Client: The target is uncharacterized protein MJ0448 from Methanocaldococcus jannaschii.

Target sequence: MIKILVDNTAYKKFFAQHGFSALIEINNKRILFDAGQNSITLRENLRLFNEKEGFDYIVLSHGHYDHCDGLKYVIENDLINGKVIAHKDAFLDKYAGNRYIGIDEEIKEYLLKKADLEIIEEPYKIDKDIIVSGYVPREYEYEMEEFQCIKDGKRVKDEVNDDMFLIAKGILITGCSHSGIINVVEYGKKLSEIKGVLGGFHLVGVSDNYLNRIVDYFKSQDFWIMPMHCTGFKALTKLSQLNNFVYGHVGKIIGI

Starting nanobody, numbered sequentially along its chain: QVQLVESGGGMVQPGGSLRLSCAASGFEFDNYRMSWVRRAPGKGPEWVSLISWSGNSYNYADSVEGRFTISRDNAKNTLYLQMNSLKPEDTALYYCARDDSWAESGRDYWGQGTQVTVSS

Consultant: Every structure and every change in binding discussed here is predicted, not measured.

Client: The first trial pairs p.Asn31Asp with p.Asn56Gly. In the binder's CDR1, Asn31 hydrogen-bonds to target Ser39 and rests against Ile40, while Asn56 in CDR2 touches target Glu105. What is the expected outcome?

Consultant: Probably improved binding, making this the incumbent, the design that later mutations build on. Asp31 lies against target Asn38, hydrogen-bonds to the backbone of Ser39 and Ile40, and forms a salt bridge with Lys72. Binder Asp30 also pairs with that lysine, while Gly56 hardly reaches target Glu105. Negative charge plausibly suits this patch, though neither mutation can be credited alone.

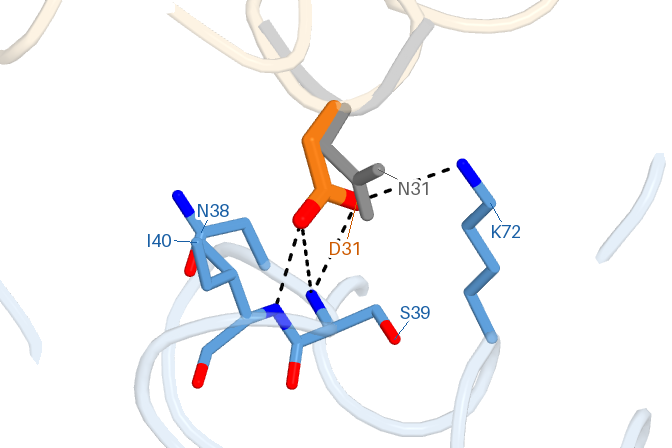
Close-up of p.Asn31Asp, with the old side chain gray, the new one orange, and target Asn38, Ser39, Ile40 and Lys72 blue. Dashes in these pictures mark polar contacts in a single prediction; a bond that most other predictions lack is treated as absent in the text.

Client: Next come p.Asp31Asn, p.Trp53Tyr and p.Asp100Gln. Binder Asp31 pairs with target Lys72; Trp53 in CDR2 sits against target Asp69, Lys72, Asp104, Glu106 and Ile107; and Asp100 in CDR3 hydrogen-bonds to target Gln37 and Tyr65. Do these mutations disrupt association?

Consultant: Yes, association is predicted to be severely disrupted, so the incumbent stays. The variant has no reliable placement on the target. Losing the salt bridge and shrinking the aromatic ring may both matter, but the three effects cannot be separated.

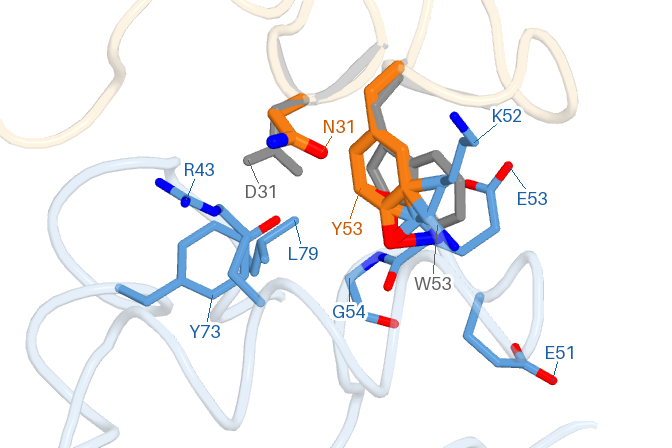
Close-up of p.Trp53Tyr and p.Asp31Asn, with target residues including Arg43, Tyr73 and Leu79.

Client: Take p.Trp53Ser alone. Besides its packing, the binder's tryptophan hydrogen-bonds to target Asp104. Does serine make a better or a worse binder?

Consultant: A much worse binder in the prediction, with no trustworthy bound arrangement. I infer that the broad indole ring supplies a contact surface that little serine cannot replace.

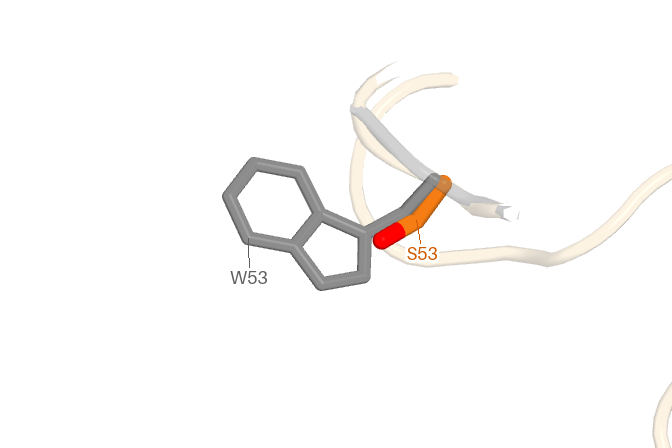
Close-up of p.Trp53Ser in the binder.

Client: Now consider p.Asp31Tyr, p.Arg33Thr and p.Trp53Asn. Binder Asp31 and Trp53 both meet target Lys72, and Arg33 in CDR1 leans on target Tyr65 and hydrogen-bonds to the backbone of target Tyr100. What would you expect?

Consultant: Expect far weaker binding, and no change of incumbent. The new contacts are too uncertain to describe. Removing Trp53 may be enough to explain this, so the trial says little about the other two mutations.

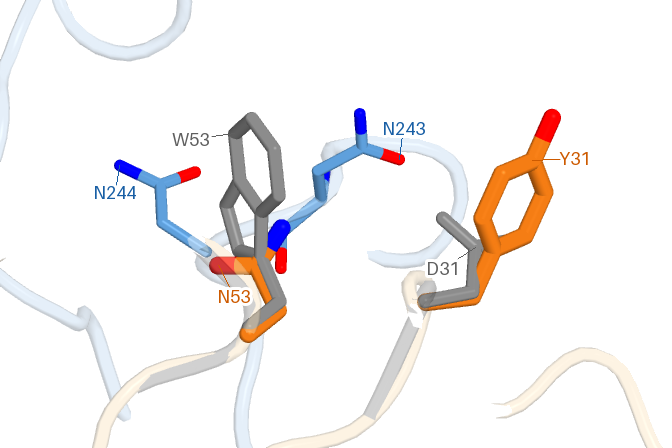
Close-up of p.Trp53Asn and p.Asp31Tyr, with target Asn243 and Asn244.

Client: Another trial combines p.Leu50Val, p.Asp100Glu and p.Arg107Phe. Leu50 in CDR2 touches target Tyr100, binder Asp100 bonds to target Gln37 and Tyr65, and Arg107 in CDR3 lies near target Arg99, another positive charge. Is binding preserved?

Consultant: Preserved and improved, by prediction, and all three mutations carry forward. Val50 and Phe107 both settle against target Arg99. Glu100 reaches target His18 and hydrogen-bonds to its backbone, while keeping its own backbone bonds to Gln37 and Tyr65. The binder's framework residues Tyr60 and Asp62 gain hydrogen bonds to target Asn98. Relief of charge repulsion and glutamate's longer reach are plausible reasons, though neither is isolated.

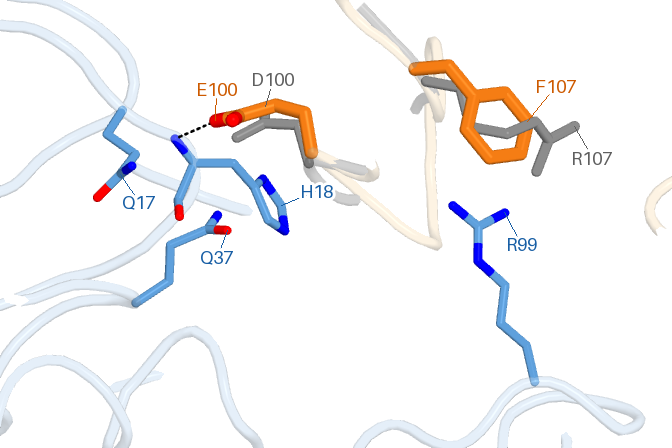
Close-up of p.Asp100Glu and p.Arg107Phe, with target Gln17, His18, Gln37 and Arg99.

Client: In CDR2, p.Ser52Arg replaces a serine that nestles against target Asp104 and hydrogen-bonds to it. What is the expected outcome?

Consultant: Probably greatly diminished binding, so Ser52 stays. No dependable complex emerges. Arginine might seem a natural partner for aspartate, but it is likely too long for a spot where a small hydroxyl already reaches.

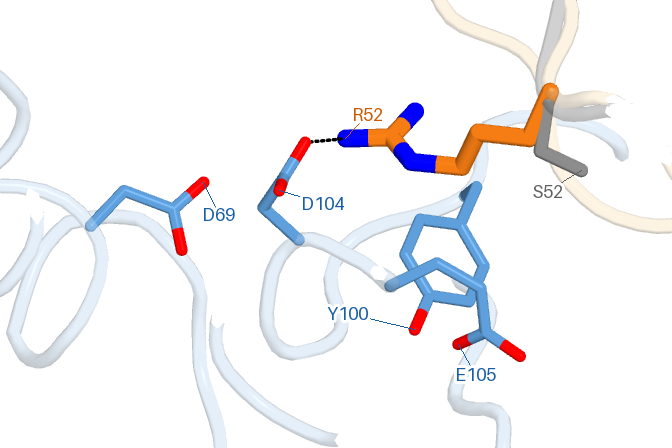
Close-up of p.Ser52Arg, with target Asp69, Tyr100, Asp104 and Glu105.

Client: In the same loop, p.Ser54Gly removes a serine that touches target Glu106 and hydrogen-bonds to Asp104 through both side chain and backbone. Does that disrupt association?

Consultant: Yes, modelled association is badly disrupted, and the binder's position becomes uncertain. Glycine lacks the hydroxyl and may also loosen the loop that presents Trp53.

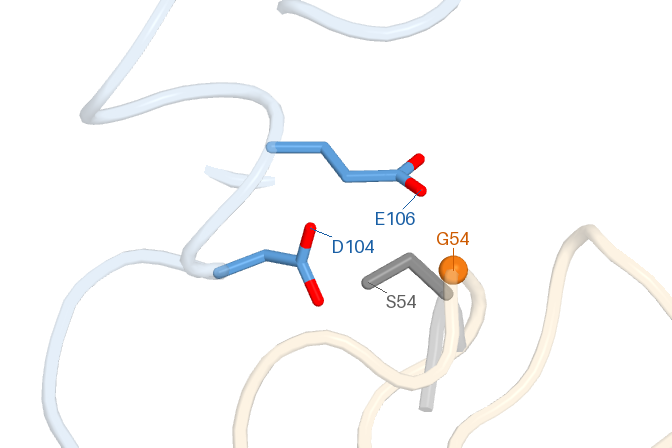
Close-up of p.Ser54Gly, with target Asp104 and Glu106.

Client: With p.Asn59Gly, CDR2 loses a side chain that contacts target Tyr95 and hydrogen-bonds to the backbone of Asn98. Is this a better or a worse binder?

Consultant: Neither; predicted binding stays comparable, and the incumbent is kept. Gly59 only grazes target Asn98 and Tyr100. Binder Val50 gains contact with target Tyr100, while CDR3 loses backbone bonds to target Tyr65 and Arg99. Asparagine apparently offers little net benefit here.

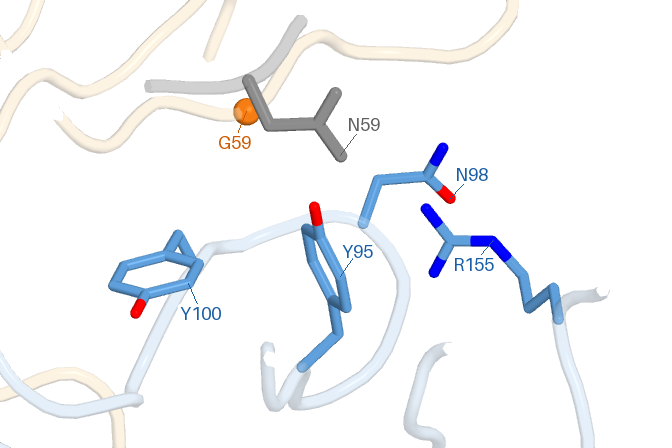
Close-up of p.Asn59Gly, with target Tyr95, Asn98, Tyr100 and Arg155.

Client: What would you expect from p.Ser54Thr, at the binder serine that bonds to target Asp104 beside Glu106?

Consultant: Expect much weaker binding, with no credible docking to inspect. Threonine keeps a hydroxyl, so that group alone seems insufficient. Its extra methyl may crowd the site or turn the hydroxyl away from target Asp104.

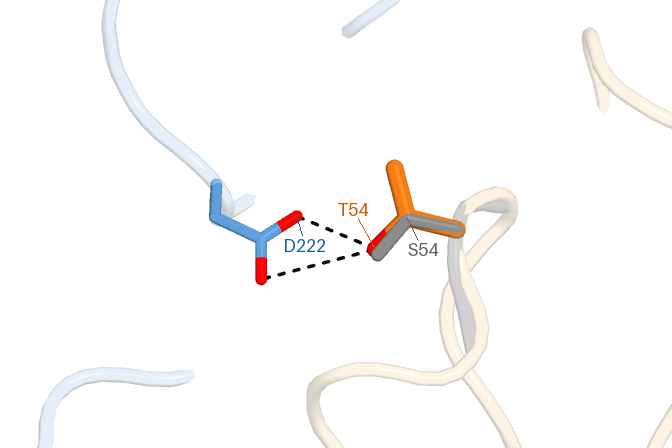
Close-up of p.Ser54Thr, with target Asp222.

Client: And p.Ser54Tyr puts an aromatic ring where that serine meets target Asp104 and Glu106. Is binding preserved?

Consultant: No, it is predicted to fall sharply, and the bound geometry is unresolved. Tyrosine carries its hydroxyl far from the backbone, probably too far to reproduce serine's compact grip on the aspartate.

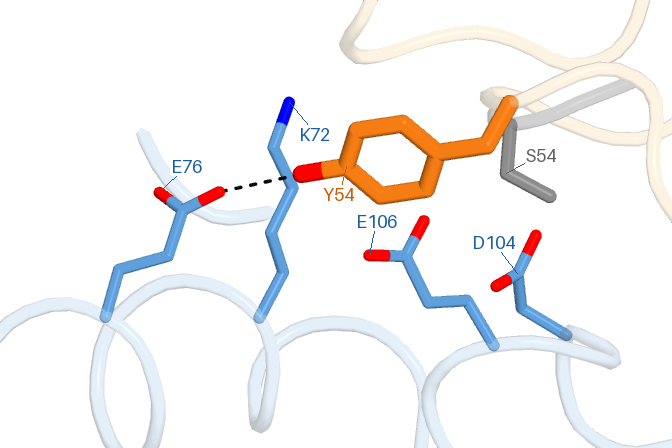
Close-up of p.Ser54Tyr, with target Lys72, Glu76, Asp104 and Glu106.

Client: Next, p.Asn59Ser changes the binder asparagine that meets target Tyr95 and the backbone of Asn98. What is the expected outcome?

Consultant: Probably improved binding, and this becomes the incumbent. Ser59 keeps both contacts, and also rests against target Tyr100 and hydrogen-bonds to its backbone. A short hydroxyl side chain seems to fit this target loop better than asparagine, while offering bonds that glycine cannot.

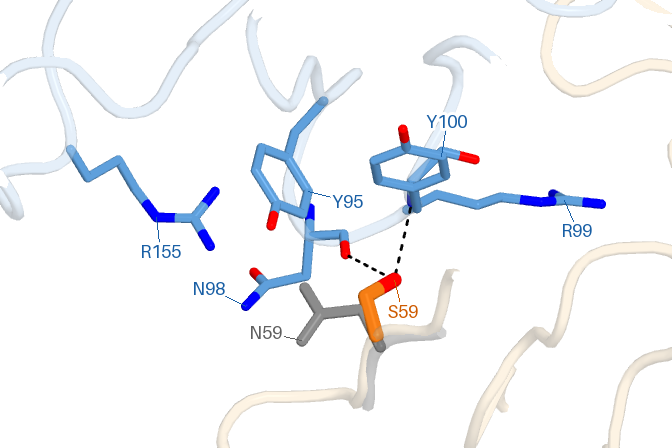
Close-up of p.Asn59Ser, with target residues including Tyr95, Asn98 and Tyr100.

Client: In CDR1, p.Arg33Met replaces the arginine that lies on target Tyr65 and bonds to the backbone of target Tyr100, close to the like charge of Arg99. Does it disrupt association?

Consultant: Yes, the predicted disruption is large, so Arg33 stays. There is no convincing placement to examine. Methionine removes the repulsion and keeps a long chain, but cannot donate that hydrogen bond, which suggests that arginine's polar tip is worth its electrostatic cost.

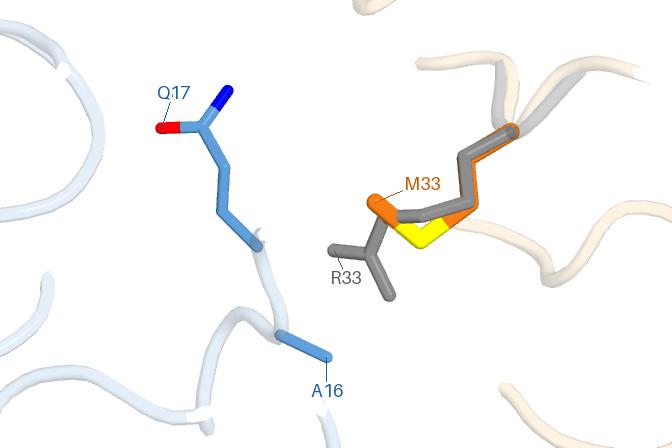
Close-up of p.Arg33Met, with target Ala16 and Gln17.

Client: With p.Ser54Asn, an amide replaces the binder hydroxyl that bonds to target Asp104 near Glu106. Does that make a better or a worse binder?

Consultant: A far worse binder, as computed, and its contacts cannot be trusted. Asparagine can hydrogen-bond, but presumably not with the geometry needed here. Together with glycine, threonine and tyrosine, it points to a need for both serine's hydroxyl and its small size.

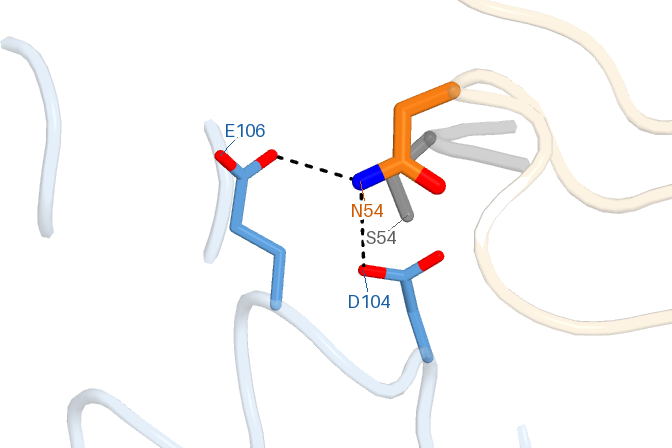
Close-up of p.Ser54Asn, with target Asp104 and Glu106.

Client: Consider p.Glu28Tyr, p.Glu100Gln and p.Phe107His together. Glu28 in CDR1 touches target Ile40 and forms a salt bridge with Arg43. In CDR3, Glu100 bonds to target His18, Gln37 and Tyr65, and Phe107 rests on target Arg99. What would you expect?

Consultant: Expect slightly stronger binding, probably, enough to replace the incumbent. Tyr28 still touches target Ile40 but has no salt bridge. Gln100 hydrogen-bonds to target Gln17 instead of His18 and keeps its backbone bonds, while His107 scarcely brushes target Arg99. Binder Asp31 loses its contact with target Asn38 and its bond to the Ser39 backbone. These contacts do not readily explain the small gain.

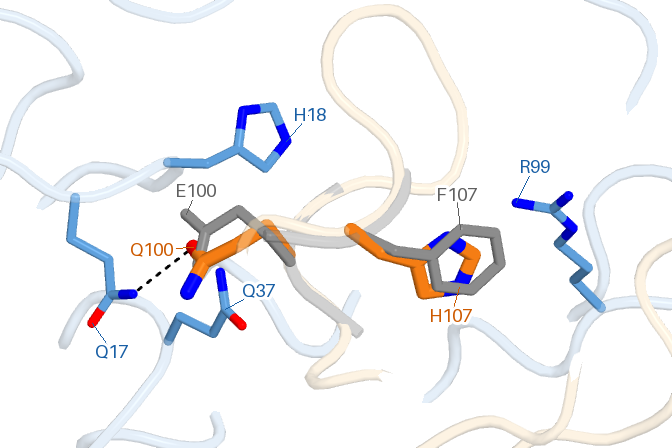
Close-up of p.Glu100Gln and p.Phe107His, with target Gln17, His18, Gln37 and Arg99.

Client: Which design ranks best overall?

Consultant: That last variant, which has a confidently modelled interface and is predicted to bind far better than the start. Relative to the starting sequence, it carries p.Glu28Tyr, p.Asn31Asp, p.Leu50Val, p.Asn56Gly, p.Asn59Ser, p.Asp100Gln and p.Arg107His.

Final sequence: QVQLVESGGGMVQPGGSLRLSCAASGFYFDDYRMSWVRRAPGKGPEWVSVISWSGGSYSYADSVEGRFTISRDNAKNTLYLQMNSLKPEDTALYYCARDQSWAESGHDYWGQGTQVTVSS

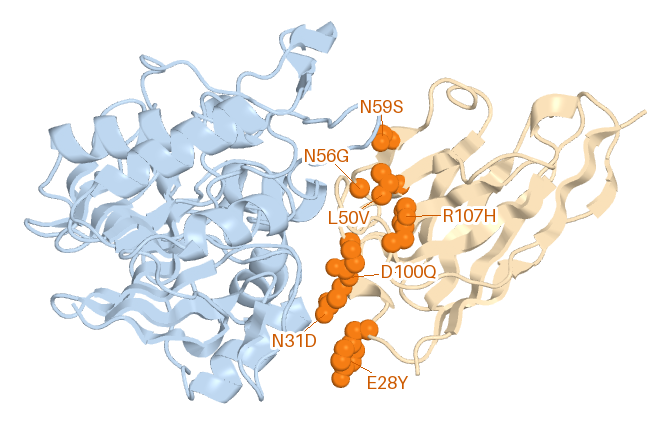
The whole final complex, with the target pale blue, the binder pale orange, and side chains that differ from the start as orange spheres.

Client: What does this target want from a binder?

Consultant: The predictions favor a CDR2 with a large aromatic residue between two small hydroxyls: Trp53 spreads over target Asp69, Lys72, Asp104, Glu106 and Ile107, while binder Ser52 and Ser54 hold target Asp104. They also favor binder Arg33 and Ser59, both bonding to the backbone of target Tyr100. Binder Trp102 makes broad contact around target Tyr65 and Phe147, though no trial probes it.

The evidence from combined mutations is less direct. It favors an acidic binder residue 31 near target Lys72 and a mostly uncharged residue 107 near target Arg99. Binder position 100 accepts aspartate, glutamate or glutamine, each with backbone bonds to target Gln37 and Tyr65.

The predictions argue against shrinking Trp53, putting a bulky residue at binder position 52, stripping Arg33 of its polar tip, or replacing Ser54, even with something as similar as threonine.